Q: The target is an aminoglycoside phosphotransferase domain-containing protein from Actinomadura.

Target sequence: MQRATNAVATTPAPDNRQRVITQDYIHRTIPQYLGDVGIDTTVRRWTLAHGDLHWANLTWPELNILDWEGFGLAPYGFDAAHLYAYTLPVAELAKRVRTTFAGILATPEGRLAELTVAAILLQAADRDPVHARLAPRIREFVRRLRAR

Starting minibinder: MSKKISREDFEEARMFIRALPLLLRLLEGLDDDTIRKILEDVIEDLVFYFEDRGMDIEYDLEVDENGIELDVTVKDKDDDDDRERFRIRVDRRR

Modelled complex:
Amino acid sequence: MQRATNAVATTPAPDNRQRVITQDYIHRTIPQYLGDVGIDTTVRRWTLAHGDLHWANLTWPELNILDWEGFGLAPYGFDAAHLYAYTLPVAELAKRVRTTFAGILATPEGRLAELTVAAILLQAADRDPVHARLAPRIREFVRRLRAR
Amino acid sequence: MSKKISREDFEEARMFIRALPLLLRLLEGLDDDTIRKILEDVIEDLVFYFEDRGMDIEYDLEVDENGIELDVTVKDKDDDDDRERFRIRVDRRR
Repeated sequence: MQRATNAVATTPAPDNRQRVITQDYIHRTIPQYLGDVGIDTTVRRWTLAHGDLHWANLTWPELNILDWEGFGLAPYGFDAAHLYAYTLPVAELAKRVRTTFAGILATPEGRLAELTVAAILLQAADRDPVHARLAPRIREFVRRLRAR
Repeated sequence: MSKKISREDFEEARMFIRALPLLLRLLEGLDDDTIRKILEDVIEDLVFYFEDRGMDIEYDLEVDENGIELDVTVKDKDDDDDRERFRIRVDRRR
């Protein structure tokens, strides 16, 4: 069973079992971590996004924003954008992922999903050394998204 | 001459391993041959990347109508006792 509790808002819930991605969260978090990205951050389509509980159980709780239980509803393209962001350290793999999921990522919805993921991962970097090491690559990725 | 795995190298490996369940989830609706080809290509990219860093990666991949199961062992080439094993499974509903 891949079902898990939904993602939880970061405060005031201490248990971290649920983190919900809402439109309000996106409107607040993208500017907070990425600044003015120059696009409308209103999500037009929501879909189910899931993490895999088996993997999360091995590496757990301090990283549970994305890897414990998934998010439930999330912007269309969130899972593909999330995968892409984690592959950034391995350039050939990142290219493969972007090519494989181009139908999702190379779209306006995919771009918003990528910005949402980037903001969430930079937020995680404040609390977690693993994500802190990813942060420079995330910032460079955001620069490329914005440099159209 | 053996290389000692750096903390940074190990943490990068763990970050990607955390992403593998997302990949399996994204692929679950494709045909078995396509899933196998993509996963094998991805994992071989990982093998190449981490072998350059002193890690030995072994994997076993099963794709069938019931699901996708990937079993990965990451170990230090020079210390067989320094290893981690990950089992990742996505059930398929057809």

A: All structures and binding effects here are computed predictions, not experimental findings.

Q: What happens to binding with A19L/V72I? Binder A19, in helix 1, rests against target Y86; binder V72, in strand 2, has no lasting target contact.

A: Binding probably improves, and this candidate becomes the incumbent. The binder shifts, and L19 reaches target W55 and L83 as well as Y86. Leucine plausibly fills a hydrophobic space that alanine leaves open, though I72, still out of contact, may contribute indirectly.

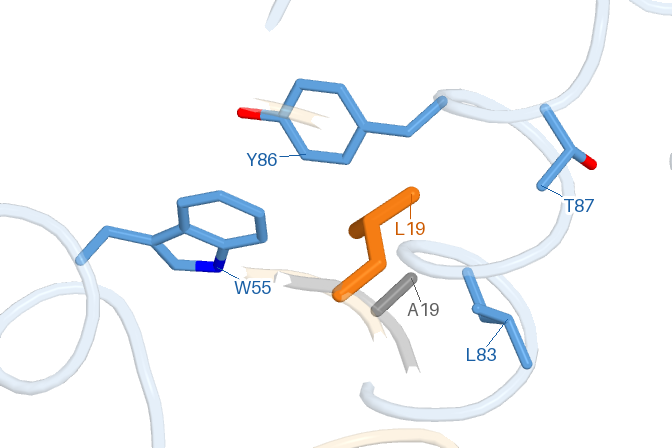
A19L near target W55, L83 and Y86, with the old side chain gray, the new one orange and target residues blue. Throughout, dashed lines are the polar contacts of just the one model drawn; some don't hold up in repeat predictions, and the text doesn't count them.

Q: Should I prioritize R25M/L26M/E28A? In binder helix 1, R25 meets target H50 and W68 and forms a salt bridge with D79, while L26 nestles among target D79, A80, L83 and F101. Loop residue E28 grazes target A4.

A: No, predicted binding falls sharply. M25 loses the salt bridge, M26 keeps leucine's neighbors, and A28 makes no stable contact. The binder moves, and its D45 leaves target L93. No single swap can be blamed.

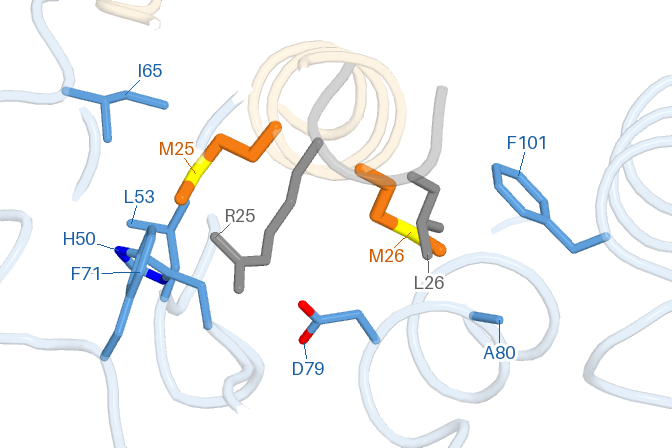
R25M and L26M with target H50, D79, A80 and F101.

Q: Does M15I/F86P strengthen or weaken the complex? Binder M15, in helix 1, lies against target Y86 and V130; binder F86, in strand 3, has no steady partner in the incumbent.

A: It is predicted to weaken it. The binder shifts but these contacts are unchanged, so they offer no explanation. Proline lacks a backbone NH and may disturb the strand.

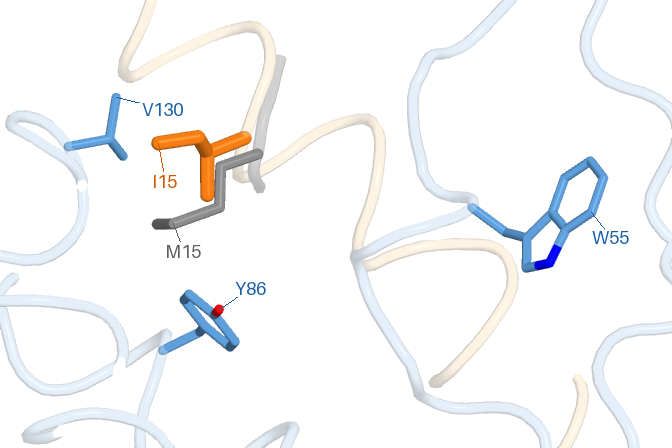
M15I beside target Y86 and V130.

Q: Would R25L/E28Y/R89F be a stronger or weaker candidate? Binder R25 pairs with target D79, E28 grazes target A4, and R89, in strand 3, brushes target L66.

A: Weaker, the model suggests. L25 trades target H50, W68 and D79 for I65 and F71, Y28 finds no partner, and F89 skims target L63. Binder R87 gains a backbone hydrogen bond to target P61, but binder E8 loses its bond to target R133. The added hydrophobic groups apparently bring too little in return.

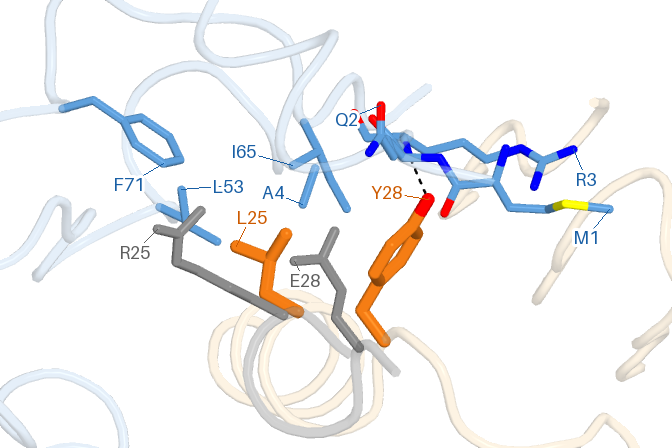
R25L and E28Y with target A4, I65 and F71.

Q: Weaker or stronger: the binder with E28A/R93N? Both sit in binder loops, E28 just reaching target A4 and R93 holding nothing steadily.

A: Weaker, by prediction. Neither replacement engages the target, yet the binder moves, separating its F16 from target L93 and its L26 from target L83. Peripheral swaps may loosen central hydrophobic packing indirectly.

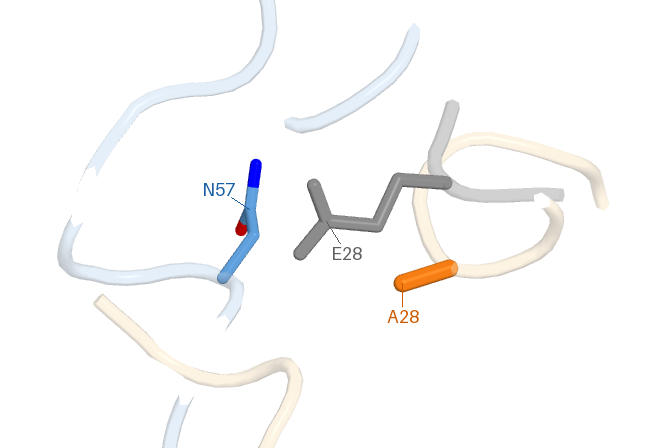
E28A with target N57, the old binder overlaid on the new pose.

Q: What happens with L26V/D45N? Binder L26 occupies the patch around target L83 and F101; D45, in helix 2, touches target L93 and forms a salt bridge with R96.

A: Binding probably deteriorates greatly, and the model cannot place the binder reliably. Valine has less reach and asparagine lacks the charge, so two anchors may suffer together.

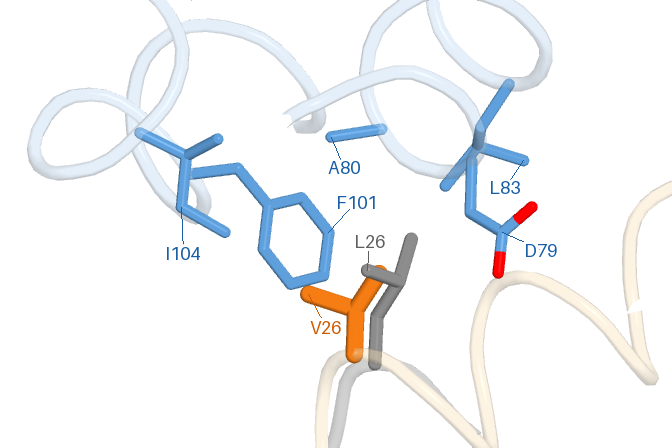
L26V, overlaid on the earlier pose, with target A80, L83 and F101.

Q: Should I prioritize L22E/L26I/R87M? Binder L22, in helix 1, lies against target D79 and L83, as does L26. R87, in strand 3, brushes target L63.

A: No, expected binding drops steeply, with no dependable binding arrangement. Glutamate at 22 would put a negative charge beside an aspartate and a leucine, a plausible but unisolated cause.

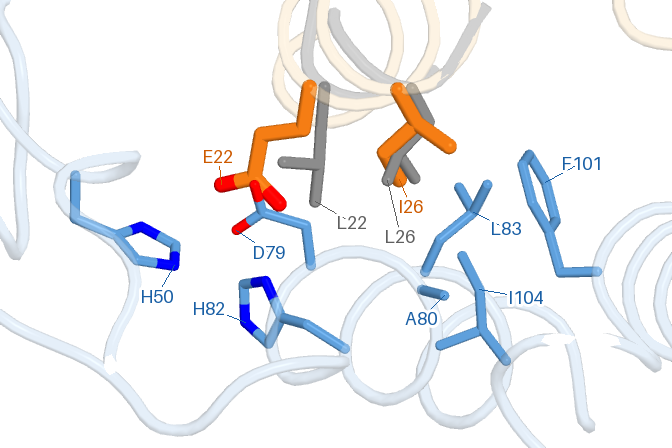
L22E and L26I near target D79, H82, L83 and F101.

Q: Does R18E/R25K strengthen or weaken the complex? Binder R18, in helix 1, leans on target W55, and R25 meets target H50, W68 and D79.

A: It weakens it greatly in the prediction, leaving the binder's placement uncertain. Glutamate may suit the tryptophan's electron-rich face poorly, and lysine keeps arginine's charge without its flat tip.

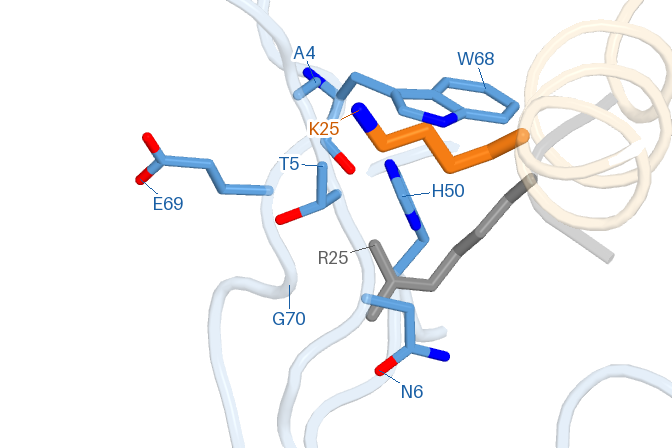
R25K, overlaid on the earlier pose, with target H50 and W68.

Q: Would D9N/L19T/R94S be stronger or weaker? Binder D9, in helix 1, forms a salt bridge with target R133, L19 spans target W55, L83 and Y86, and loop residue R94 grazes target R3.

A: Probably weaker. The binder shifts, N9 and S94 lose their partners, and T19 keeps only target Y86, as alanine did. Binder R18 gains target L53, but E8 loses its hydrogen bond to target R133. Reduced hydrophobic coverage and the missing charge pair could both matter.

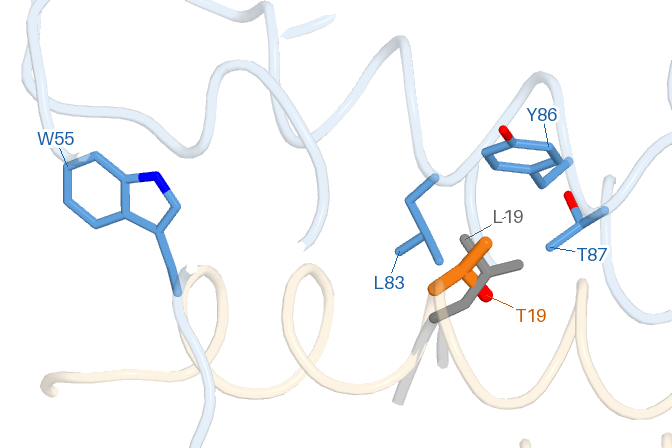
L19T with target W55, L83 and Y86.

Q: Weaker or stronger: the binder with E8W/L22G? Binder E8, in helix 1, lies against target R133 and hydrogen-bonds to it through backbone; L22 covers target D79 and L83.

A: Much weaker, as modelled. W8 touches target V130 and R133 without that bond, and G22 contacts nothing. The shifted binder also loses the contacts of its F16 with target T87 and L93, and of its L27 with target F101. Glycine here probably leaves a central cavity and may loosen the helix.

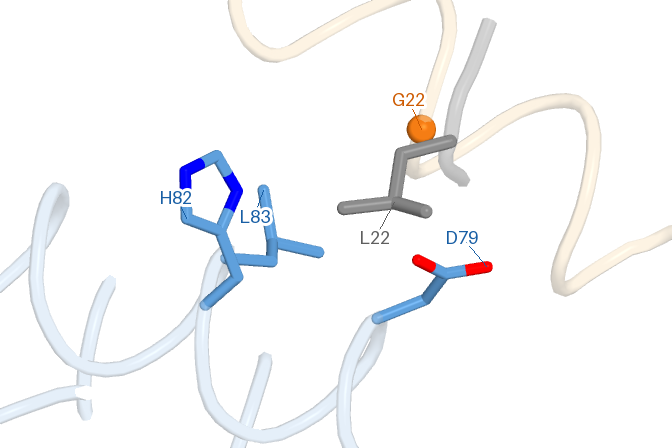
L22G with target D79, H82 and L83.

Q: What happens with M15F/L26W? Binder M15 meets target Y86 and V130, and L26 sits among target D79, A80, L83 and F101.

A: Binding probably deteriorates severely, and no trustworthy complex emerges. Both swaps add rigid rings, and tryptophan in particular may overfill a space that accommodates leucine.

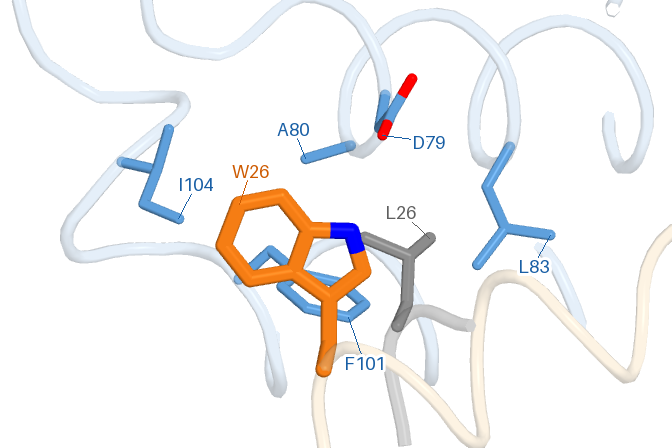
L26W with target A80, L83 and F101.

Q: Should I prioritize R18W/E28T? Binder R18 leans on target W55, and E28 grazes target A4.

A: No, predicted binding falls. W18 spreads over target W55, L58 and L63, while T28 has no stable partner. However, the binder shifts, and its E8, F16 and D45 lose contacts with target R133, T87 and L93, respectively. The local gain may come at the expense of the overall fit.

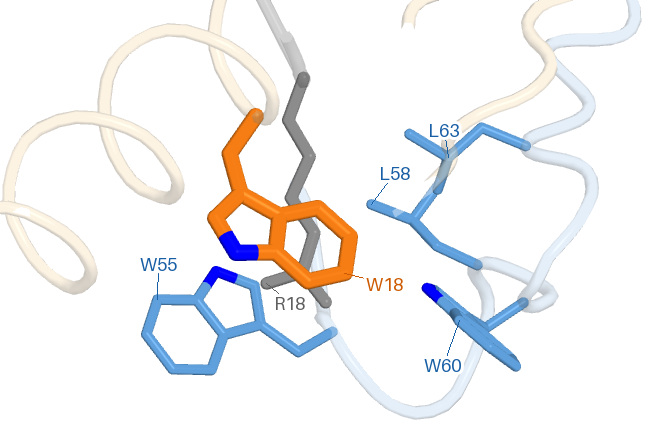
R18W with target W55, L58 and L63.

Q: Does R25L/Y49D/R85A strengthen or weaken the complex? Binder R25 meets target H50, W68 and D79; Y49, in helix 2, covers target V90; R85, in strand 3, brushes target P61.

A: It is expected to weaken it greatly, and the model settles on no reliable placement. Replacing an aromatic ring with a charge beside valine looks costly, though the other swaps may share responsibility.

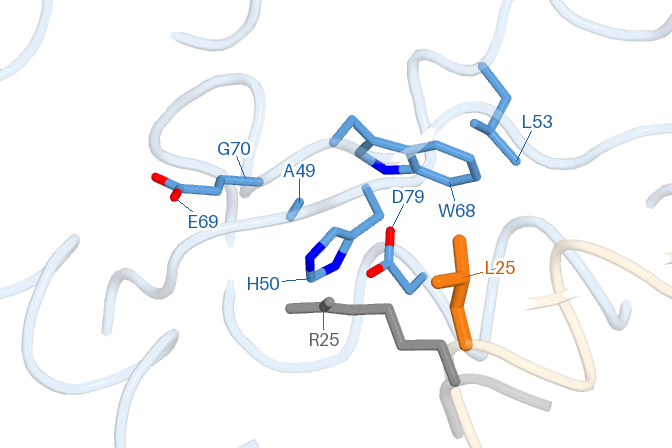
R25L near target H50, W68 and D79.

Q: Would R18G/R25M/R85M be stronger or weaker? These binder arginines respectively lean on target W55, meet H50, W68 and D79, and brush P61.

A: Stronger, the model suggests, and it becomes the incumbent. G18 skims target W55 and L58, M25 lies against H50, W68 and D79, and M85 still brushes P61. The salt bridge at 25 is therefore dispensable here, as is binder E8's hydrogen bond to target R133, also lost. Less bulk at 18 may let the helix resettle. R25M was also in an earlier losing candidate, so its companions seem to matter.

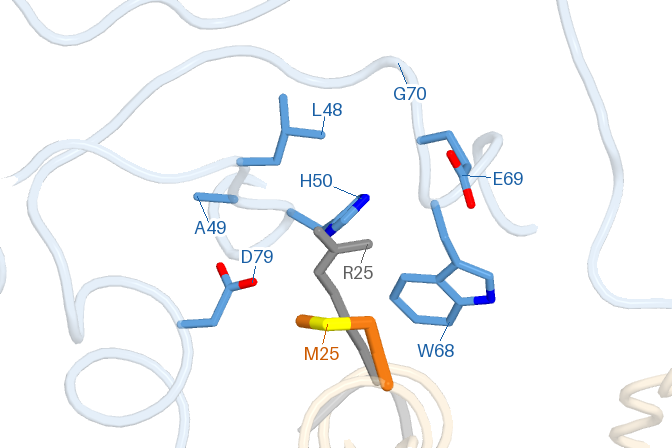
R25M near target H50, W68 and D79.

Q: Weaker or stronger: the binder with F16Y/L26I? Binder F16, in helix 1, touches target V90 and L93; L26 still meets target D79, A80, L83 and F101.

A: Weaker, by prediction. Y16 hydrogen-bonds to target Y86's backbone and keeps V90 but loses L93, while I26 retains the same neighbors. As the binder shifts, its R89 gains backbone bonds to target L63 and I65, and its D45 leaves target E92. The new bonds may not repay poorer hydrophobic packing.

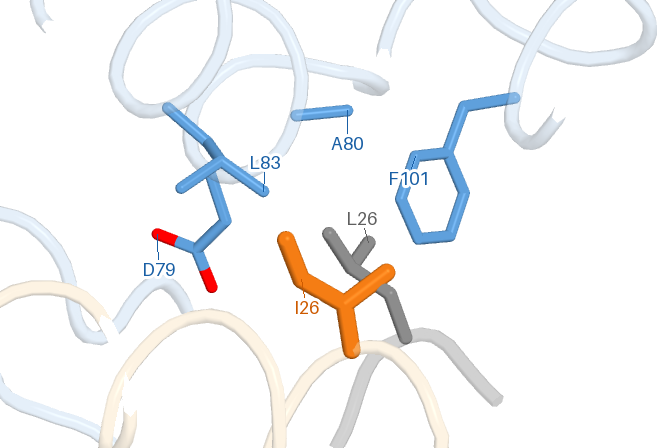
L26I with target D79, A80, L83 and F101.

Q: What happens with F10W/E11A? Both sit in binder helix 1, and neither has a lasting target contact in the incumbent.

A: Binding probably improves, so both swaps are kept. W10 stays out of contact and A11 only grazes target V130. The binder shifts, with E8 regaining its hydrogen bond and D9 its salt bridge to target R133. That suggests an indirect benefit, outweighing binder R53's approach to the like-charged R133 and binder I88's departure from target L63.

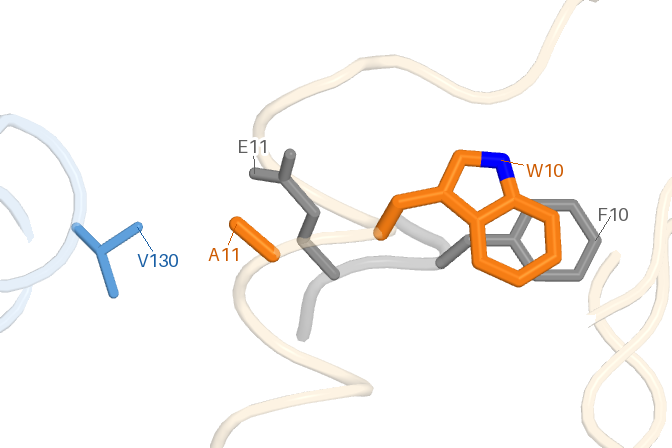
F10W and E11A with target V130.

Q: Which design is best overall?

A: This last one, carrying F10W/E11A/R18G/A19L/R25M/V72I/R85M. Its modelled interface is confident, and it is predicted to bind far better than the start.

Final sequence: MSKKISREDWAEARMFIGLLPLLLMLLEGLDDDTIRKILEDVIEDLVFYFEDRGMDIEYDLEVDENGIELDITVKDKDDDDDREMFRIRVDRRR

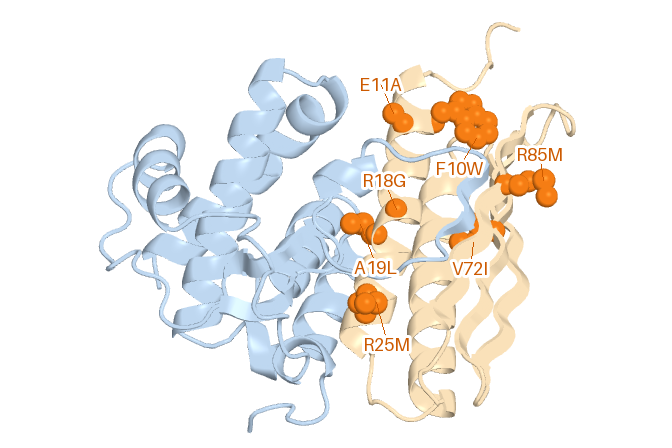
The final complex, target pale blue and binder pale orange, with side chains that differ from the start as orange spheres.

Q: What does this target want from a binder?

A: The predictions favor a hydrophobic helix face, with leucines at binder 19, 22, 23, 26 and 27 covering the region of target Y86, L83 and F101. Binder M15 adds to Y86, and M25 meets target H50 and W68. Binder F16, V42, L46 and Y49 cover the patch around target V90 and L93.

At the edges, they favor acidic binder residues: D9 and E12 for target R133, and D41 and D45 for target R96. Binder R87 and R89 add backbone hydrogen bonds to target strand residues L63 and I65.

They disfavor charge or glycine at binder 22, a short side chain at 19, glutamate or tryptophan at 18, and removing the ring at 49. Every candidate that replaces binder L26 or E28 also fares worse. Because swaps always come in groups, these preferences remain inferences about individual positions.